Researcher: The target is a perlucin-like protein from Saccostrea, with this sequence: MPPKTFVLFLLLVTCMEHIQACRDGWVQHQDKCYMFSMLAEPWPAASSICQAYHTYLAEPKTMSEMNFISGFAEHLGKDYWLGISDIINENHWVYSSNMDDISINNWGKNEPNGHTGENCVLAVAGLHYKWEDYPCDTVKPFVCEMPLGSDSGESVIG

The starting design is an 89-residue minibinder: NIYIKMAIFLLKELKQRSNNPNQKEVAEKLIKILQKIQDDDDDDDDDDELYKELRSLAREFYKIMKNDIDDDDVREVLLFLIYILASMQ

The two are predicted to dock like this:
């Protein structure tokens, strides 16, 4: 016969196990964690660094997410690589992790204006973090993202 | 290049477990072109043809595998292909 107190305790324990935090040095917005790099790299190296954290270059799906990235990046004052490219199909801009079409428009005026040589998307400080297409070998800082709680960021007791 | 080796490994796993001839065929074509790129360490001027072929096969892979995009291996292959293509520019 489980008392109501025991059932409430199980509910609280289950709730506490679903409380999740980002890794040290990562910042939370909604259900995602972001890391704004101190290093600058070409786009493919930036992508590889994010993958070494078991994450990927940031893929803003909503203007709320993009506005958060922009607002935080403005405090740092640097341009940032995003996980958006037309590498596979010229002029067809997709998120790199799954090839979905971009779901928001944050292009700068007259952007994208590059062609075969400018296949990677940069959020540009001088444009209030509007997007430009840039050569992927350009050296820039980058943003990694991961879903909140997708990795065991909780301490392992044992 | 570790990403080429990892992409080949995952493509071999996908090819082995698939029951779809089109998935097997595109995986095999990708394995062959990636092996060619991995072995071709001195022909920078011919990389444009390899780039175009890899890019075309990556597009075909996405089209054929898009109903399996929730598979972690399919997503990881796509990410590795994008990395490899970006590095060849």
């Amino acid at each position: 016969m489980p008392p109501k107190t025991f059932v409430l305790f199980l509910l609280l324990v289950t709730c506490m196990e679903h409380i999740q935090a980002c890794r040290d040095g990562w910042v939370q917005h909604q259900d995602k964690c972001y890391m704004f790099s101190m290093l600058a790299e070409p786009w493919p190296a930036a992508s590889s660094i994010c993958q070494a954290y078991h994450t990927y270059l940031a893929e803003p799906k909503t203007m709320s997410e993009m506005n958060f990235i922009s607002g935080f990046a403005e405090h740092l004052g640097k341009d940032y690589w995003l996980g958006i490219s037309d590498i596979i199909n010229e002029n067809h801009w997709v998120y790199s992790s799954n090839m979905d079409d971009i779901s928001i428009n944050n292009w700068g005026k007259n952007e994208p204006n590059g062609h075969t040589g400018e296949n990677c998307v940069l959020a540009v400080a001088g444009l209030h973090y509007k997007w430009e297409d840039y050569p992927c070998d350009t050296v820039k800082p980058f943003v990694c993202e991961m879903p909140l709680g997708s990795d065991s960021g909780e301490s392992v007791i044992g | 290049n570790i990403y080429i080796k990892m992409a080949i490994f995952l493509l071999k796993e996908l090819k082995q477990r698939s029951n779809n001839p089109n998935q097997k065929e595109v995986a095999e074509k990708l394995i062959k072109i990636l092996q060619k790129i991995q072995d071709d360490d001195d022909d920078d001027d011919d990389d444009d043809e390899l780039y175009k072929e890899l890019r075309s096969l990556a597009r075909e892979f996405y089209k054929i595998m898009k109903n399996d995009i929730d598979d972690d291996d399919v997503r990881e292959v796509l990410l590795f292909l994008i990395y490899i293509l970006a590095s060849m520019q």

What is the site like?

Modeller: On the target, a helical stretch presents W43, P44, S47, S48 and Q51. Loops supply Y56, S85 through E90, H92, S96 through M99, T116, C136 and D137, and a strand adds N119. The starting design has no reliable placement on the target. All structures and binding effects here are computed, so they are plausible estimates rather than measurements. Each trial is compared with the template, meaning the best design so far.

Researcher: What does R59K, in the binder's third helix, do?

Modeller: It is predicted to make no real difference. Lysine lies against target I88 and N89 and hydrogen-bonds to N89, whereas the arginine version has no settled pose. Those contacts bring no overall gain, so the starting design remains the template.

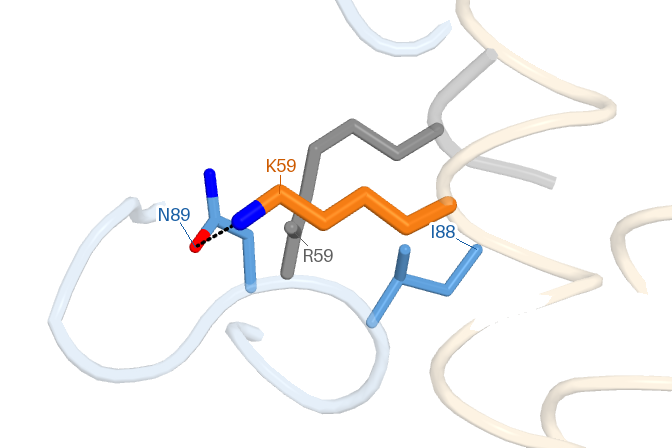
R59K beside target I88 and N89, with the old side chain gray, the new one orange and target residues blue. Here and below, any dashes link polar atoms that lie close in one sampled model; the text follows the consensus of the predictions, so the two can differ.

Researcher: And I82Q, in the fourth helix?

Modeller: The modelled interaction gets much stronger. The previously unplaced binder now sets Q82 among target W43, I87, I88 and S96, with hydrogen bonds to S85, S96 and the S96 backbone. An amide can both donate and accept hydrogen bonds, so it probably satisfies polar groups within this partly hydrophobic patch as isoleucine cannot. I82Q enters the template.

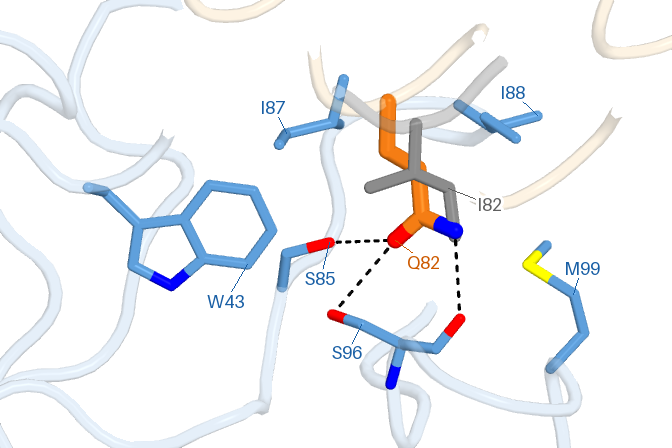
I82Q among target W43, S85, I87, I88, S96 and M99.

Researcher: How does R55K fare in the third helix?

Modeller: Expected affinity stays about level. Arginine forms a salt bridge with target E90 and hydrogen-bonds to the backbone of D86 and I87. Lysine keeps the bridge and the I87 bond, while binder I69 gains contact with target M99. Either positive side chain seems adequate, and R55 stays.

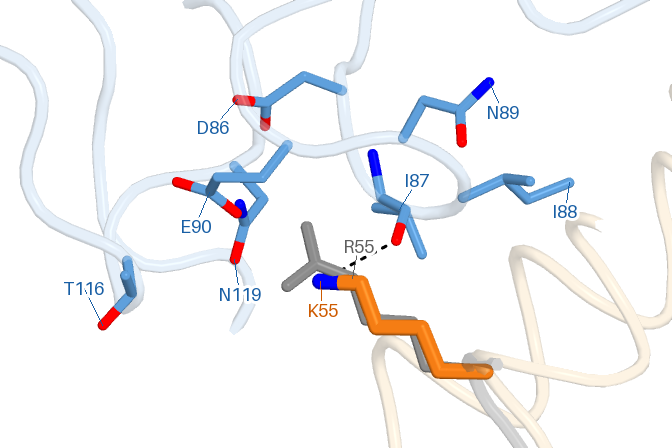
R55K near target D86, I87 and E90.

Researcher: What about Y83F, in the fourth helix?

Modeller: This replacement is predicted to be harmless, though it is not kept. Tyrosine's hydrogen bonds to target Q51 and the S47 backbone disappear, but the ring still meets W43 and S47, and now S48 and Q51. Binder A86 loses touch with target W43. The hydroxyl appears dispensable.

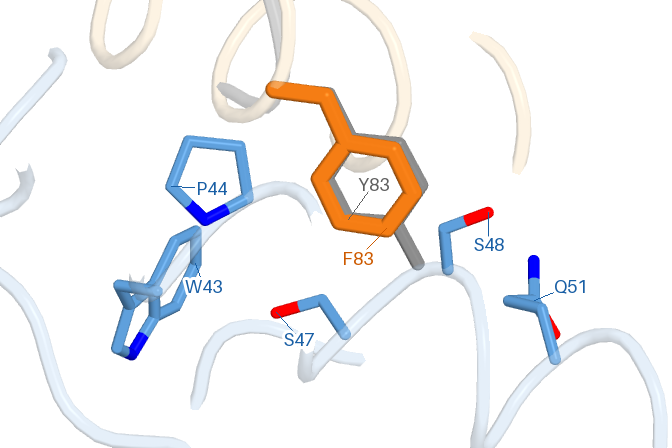
Y83F with target W43, P44, S47, S48 and Q51.

Researcher: What happens with A86W, further along that helix?

Modeller: It is expected to reduce affinity sharply. Alanine nestles against target W43, P44 and C136, whereas with tryptophan the binder has no dependable placement. The large indole probably cannot fit where a methyl group sits.

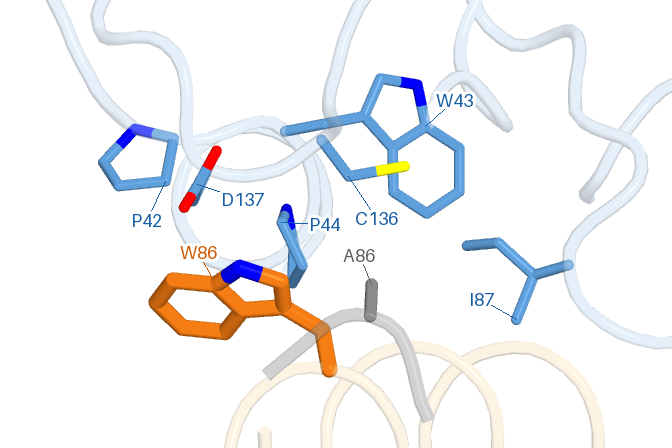
A86W near target W43, P44, I87 and C136.

Researcher: And A58F, in the third helix?

Modeller: The modelled interaction becomes much weaker. Alanine touches target I88, and phenylalanine reaches M99 too. New contacts appear elsewhere, but binder R55 loses its salt bridge to target E90 and its bond to the D86 backbone, and binder R59 leaves target N89. The added bulk seems to shift its neighbours out of better interactions.

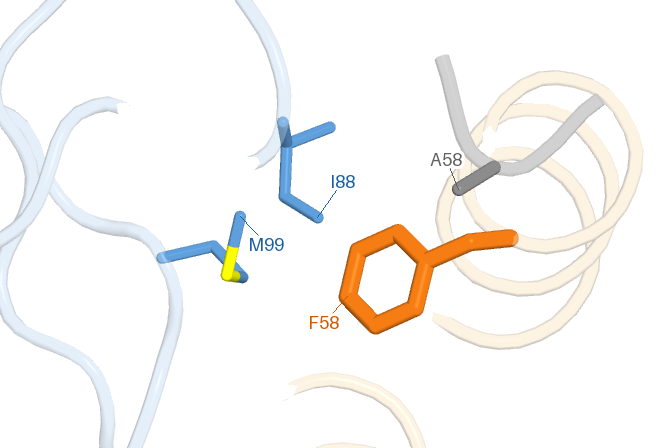
A58F beside target I88 and M99.

Researcher: What comes of R59Q+Q82Y, spanning the third and fourth helices?

Modeller: The pair is predicted to be very harmful. In the template, R59 rests on target N89 and Q82 bonds to target S85 and S96, but the variant cannot be placed reliably. Tyrosine may be too large for glutamine's niche, although this trial alone cannot separate the replacements.

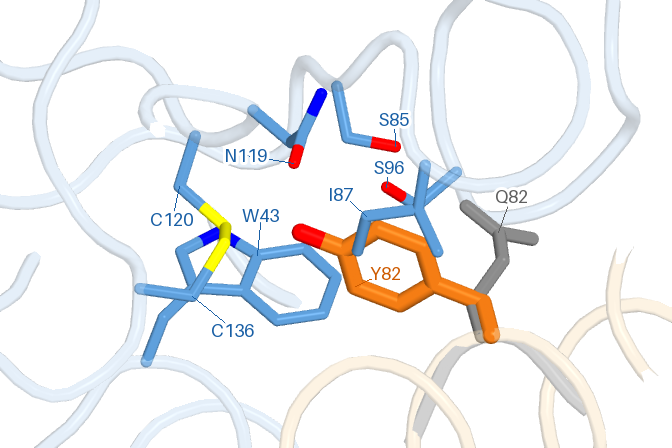
Q82Y, laid onto the earlier design's pose, near target W43, S85, I87 and S96.

Researcher: How about A86I, in the fourth helix?

Modeller: Affinity is expected to fall. Isoleucine keeps alanine's partners and adds target I87, but among other shifts, binder Q82 loses its packing against target W43, and binder Y3 against target S48. Together with the tryptophan result, this suggests that space here is tight.

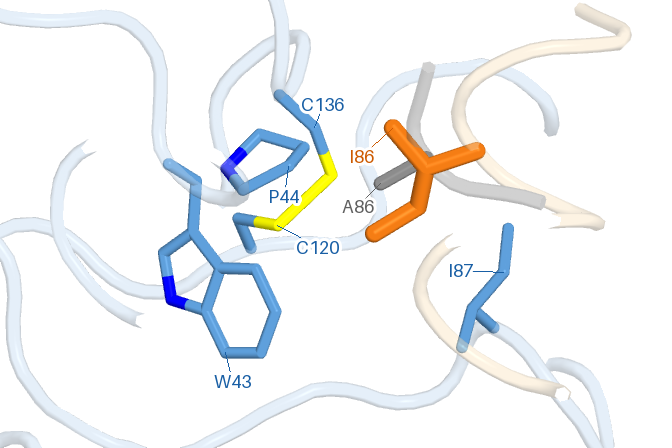
A86I with target W43, P44, I87 and C136.

Researcher: What does Y3L+I69S do, in the first helix and a loop?

Modeller: It weakens the modelled interaction. Tyrosine lies against target S48 and hydrogen-bonds to it, while leucine only grazes it. Serine holds no lasting contact where isoleucine leans on target N98. Either loss could be responsible.

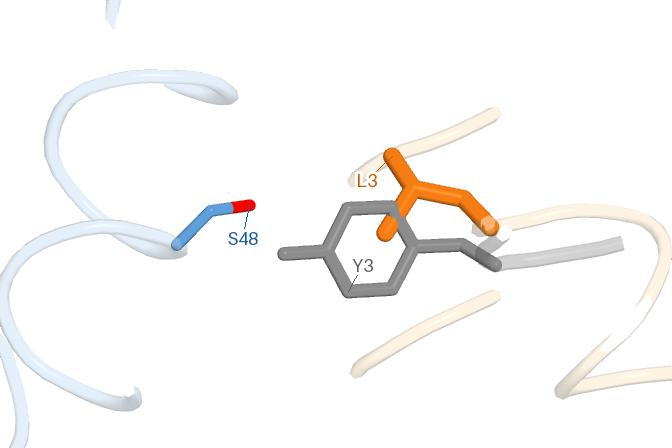
Y3L beside target S48.

Researcher: And R59Q by itself?

Modeller: Predicted binding is essentially unchanged, so R59 stays. Glutamine retains arginine's contact with target N89 and adds packing and a backbone hydrogen bond at I88, while binder A86 loses target W43. This tolerance points to Q82Y as the likely cause of the earlier pair's decline.

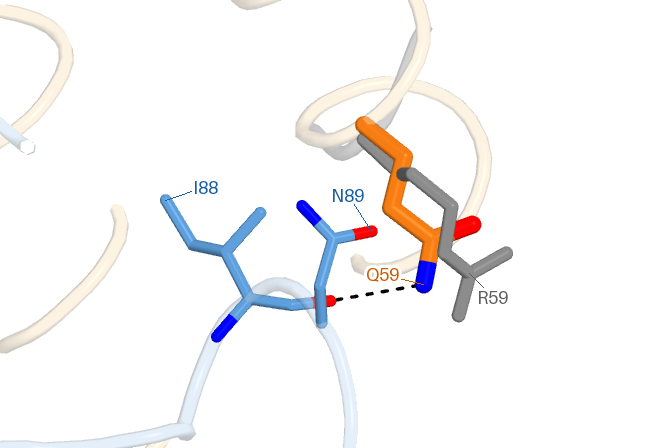
R59Q beside target I88 and N89.

Researcher: What is the effect of R75F, in the fourth helix?

Modeller: A large drop in affinity is predicted. Arginine lies along target N98, and with phenylalanine the binder has no settled pose. A flexible, charged side chain may suit this polar spot better than a rigid ring, but that contact hardly explains so large an effect.

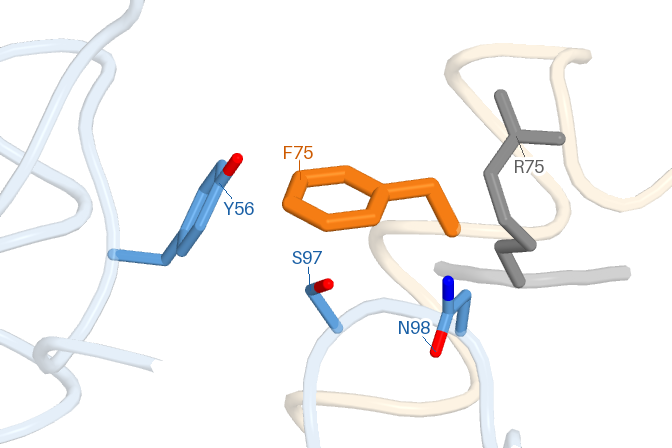
R75F near target Y56, S97 and N98.

Researcher: How does Y62F+Q82E do, in the third and fourth helices?

Modeller: The combination is predicted to be harmful. Either ring at binder position 62 contacts target M99. Glutamate still bonds to target S85 and S96 but loses I88 and the S96 backbone bond, perhaps because it lacks glutamine's donor group. Binder Y3 and Y83 also lose contacts with the target helix. Neither replacement is tested alone, so the cause is uncertain.

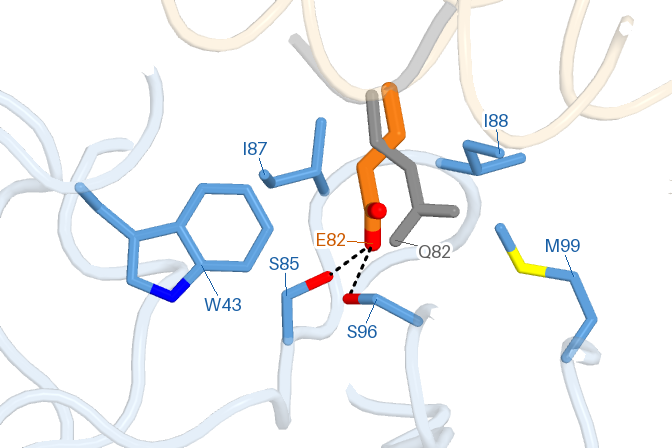
Q82E among target W43, S85, I87, I88, S96 and M99.

Researcher: What about Q82V?

Modeller: The modelled interaction gets far weaker. Valine touches target W43, I88 and M99 but makes none of glutamine's hydrogen bonds, and binder Y83 loses its bonds to target Q51 and the S47 backbone. As with the original isoleucine, a purely hydrophobic side chain seems insufficient.

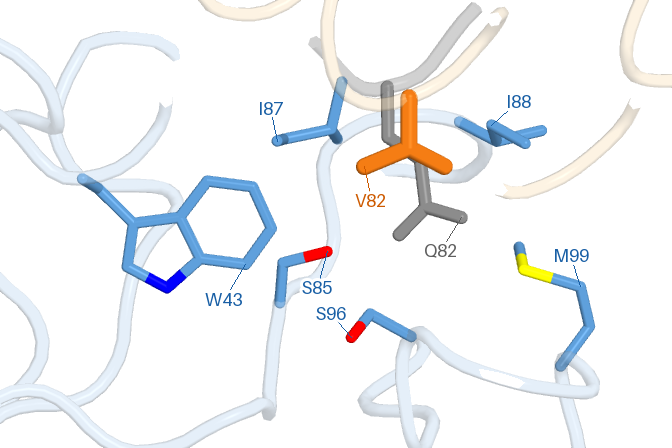
Q82V among target W43, S85, I87, I88, S96 and M99.

Researcher: And Q82D?

Modeller: This is expected to reduce affinity greatly. Glutamine's network around target S85 and S96 gives way to a binder with no reliable placement. Aspartate is probably too short to span those partners, and its charge would be costly to bury.

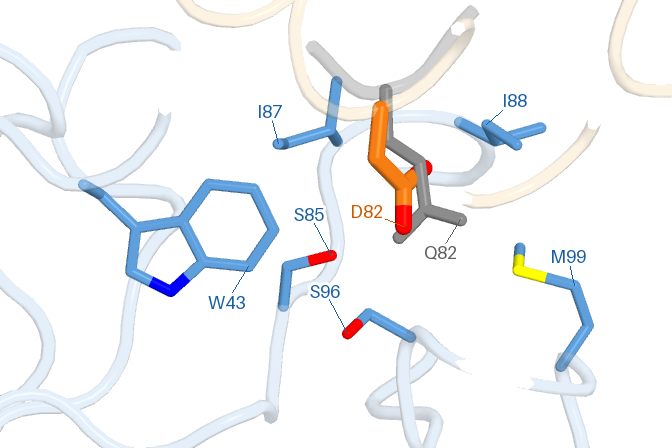
Q82D among target W43, S85, I87, I88, S96 and M99.

Researcher: What does Q89K do at the binder's C-terminus?

Modeller: It is predicted to be neutral and is not carried forward. Glutamine's hydrogen bond to target N119 is exchanged for one from lysine to the target's T116 backbone, apparently an even trade.

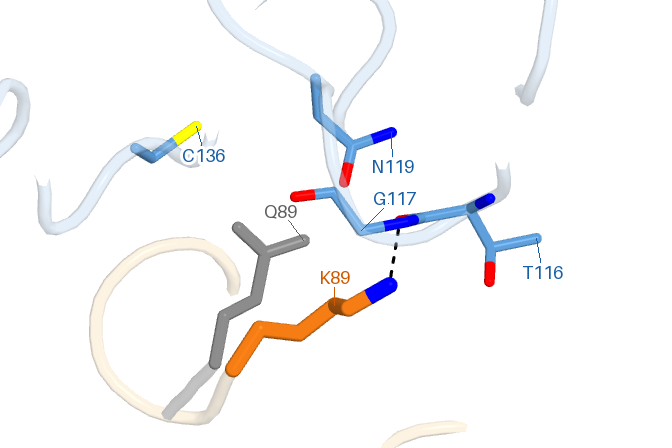
Q89K near target T116, G117, N119 and C136.

Researcher: How does E76Q fare in the fourth helix?

Modeller: It is expected to enhance affinity, and it joins I82Q in the template. Both side chains hydrogen-bond to target Q51. Binder Y83 gains packing with target P44 and S48 and moves its S47 bond from backbone to side chain, while binder A86 loses target W43. The benefit may come from this resettling or from removing a negative charge from a very acidic binder.

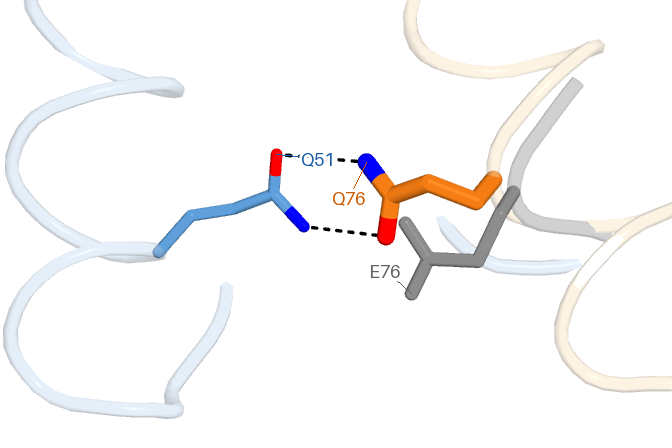
E76Q beside target Q51.

Researcher: What about R59V+I69H, in the third helix and the following loop?

Modeller: Together they are predicted to be very harmful. Valine keeps the contacts that arginine now has with target I88 and N89, but histidine does not hold isoleucine's contact with target N98. Binder Q82 also loses target I87, and binder Y3 and Y83 lose packing against target S48. Both pairs that alter I69 give up N98, which is suggestive but does not isolate the cause.

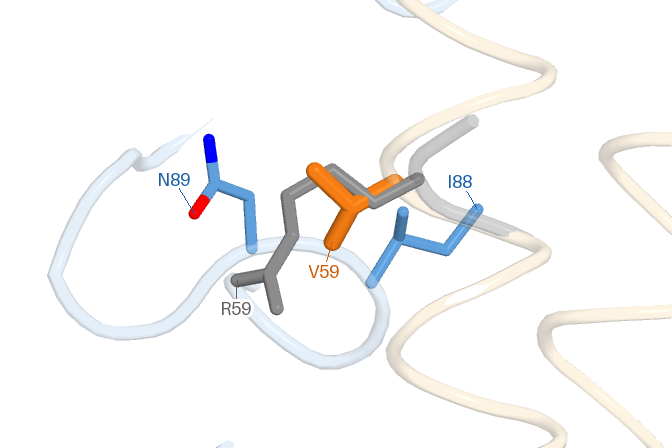
R59V beside target I88 and N89.

Researcher: And N67G+Y83I, in that loop and the fourth helix?

Modeller: The modelled interaction gets stronger, and both replacements are kept. Binder position 67 has no persistent target contact before or after. Isoleucine rests on target P44 and S47, giving up tyrosine's hydrogen bonds and its packing with W43 and S48. Binder A86 regains target W43, though binder Q76 loses its bond to target Q51 and binder R55 some contact with target E90. A smaller side chain may seat the helix better, or glycine may relax the loop; the contacts do not tell which.

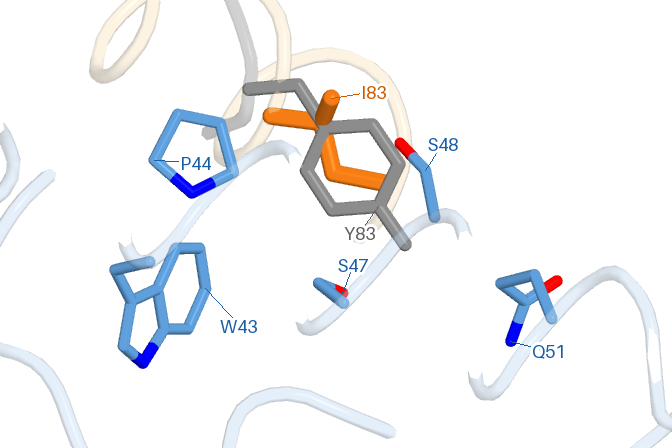
Y83I with target W43, P44, S47, S48 and Q51.

Researcher: Which design comes out best overall?

Modeller: The one carrying N67G+E76Q+I82Q+Y83I. Its interface is confidently modelled, and it is predicted to bind far better than the start. Its sequence is: NIYIKMAIFLLKELKQRSNNPNQKEVAEKLIKILQKIQDDDDDDDDDDELYKELRSLAREFYKIMKGDIDDDDVRQVLLFLQIILASMQ

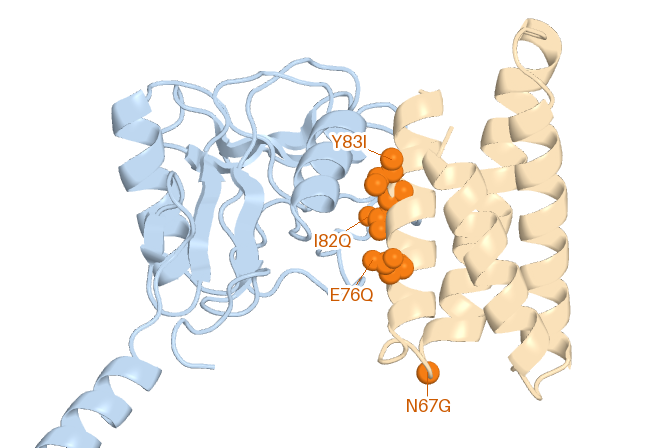
The whole final complex, with the target pale blue, the binder pale orange and side chains that differ from the start as orange spheres.

Researcher: So what does this target want from a binder?

Modeller: Above all, the predictions favor glutamine at binder position 82, reaching between target W43, I87 and I88 to hydrogen-bond with S85 and the S96 backbone. Hydrophobic binder residues surround it: L78 meets target M99, L79 meets target Q51, Y56 and S96, and L85 meets target I87, though these leucines are untested. Binder position 83 appears to need packing more than hydrogen bonds, and position 76 does better with glutamine than glutamate.

On the binder's third helix, the favored design has a positive charge at 55 facing target E90, while 59 tolerates arginine or glutamine. The predictions also support keeping binder R75 and, less certainly, I69 against target N98, along with binder Y3 against target S48. They favor small alanines at binder positions 58 and 86, and argue against bulk there even when it adds contacts, against phenylalanine at 75, and against hydrophobic, acidic or probably aromatic side chains at 82.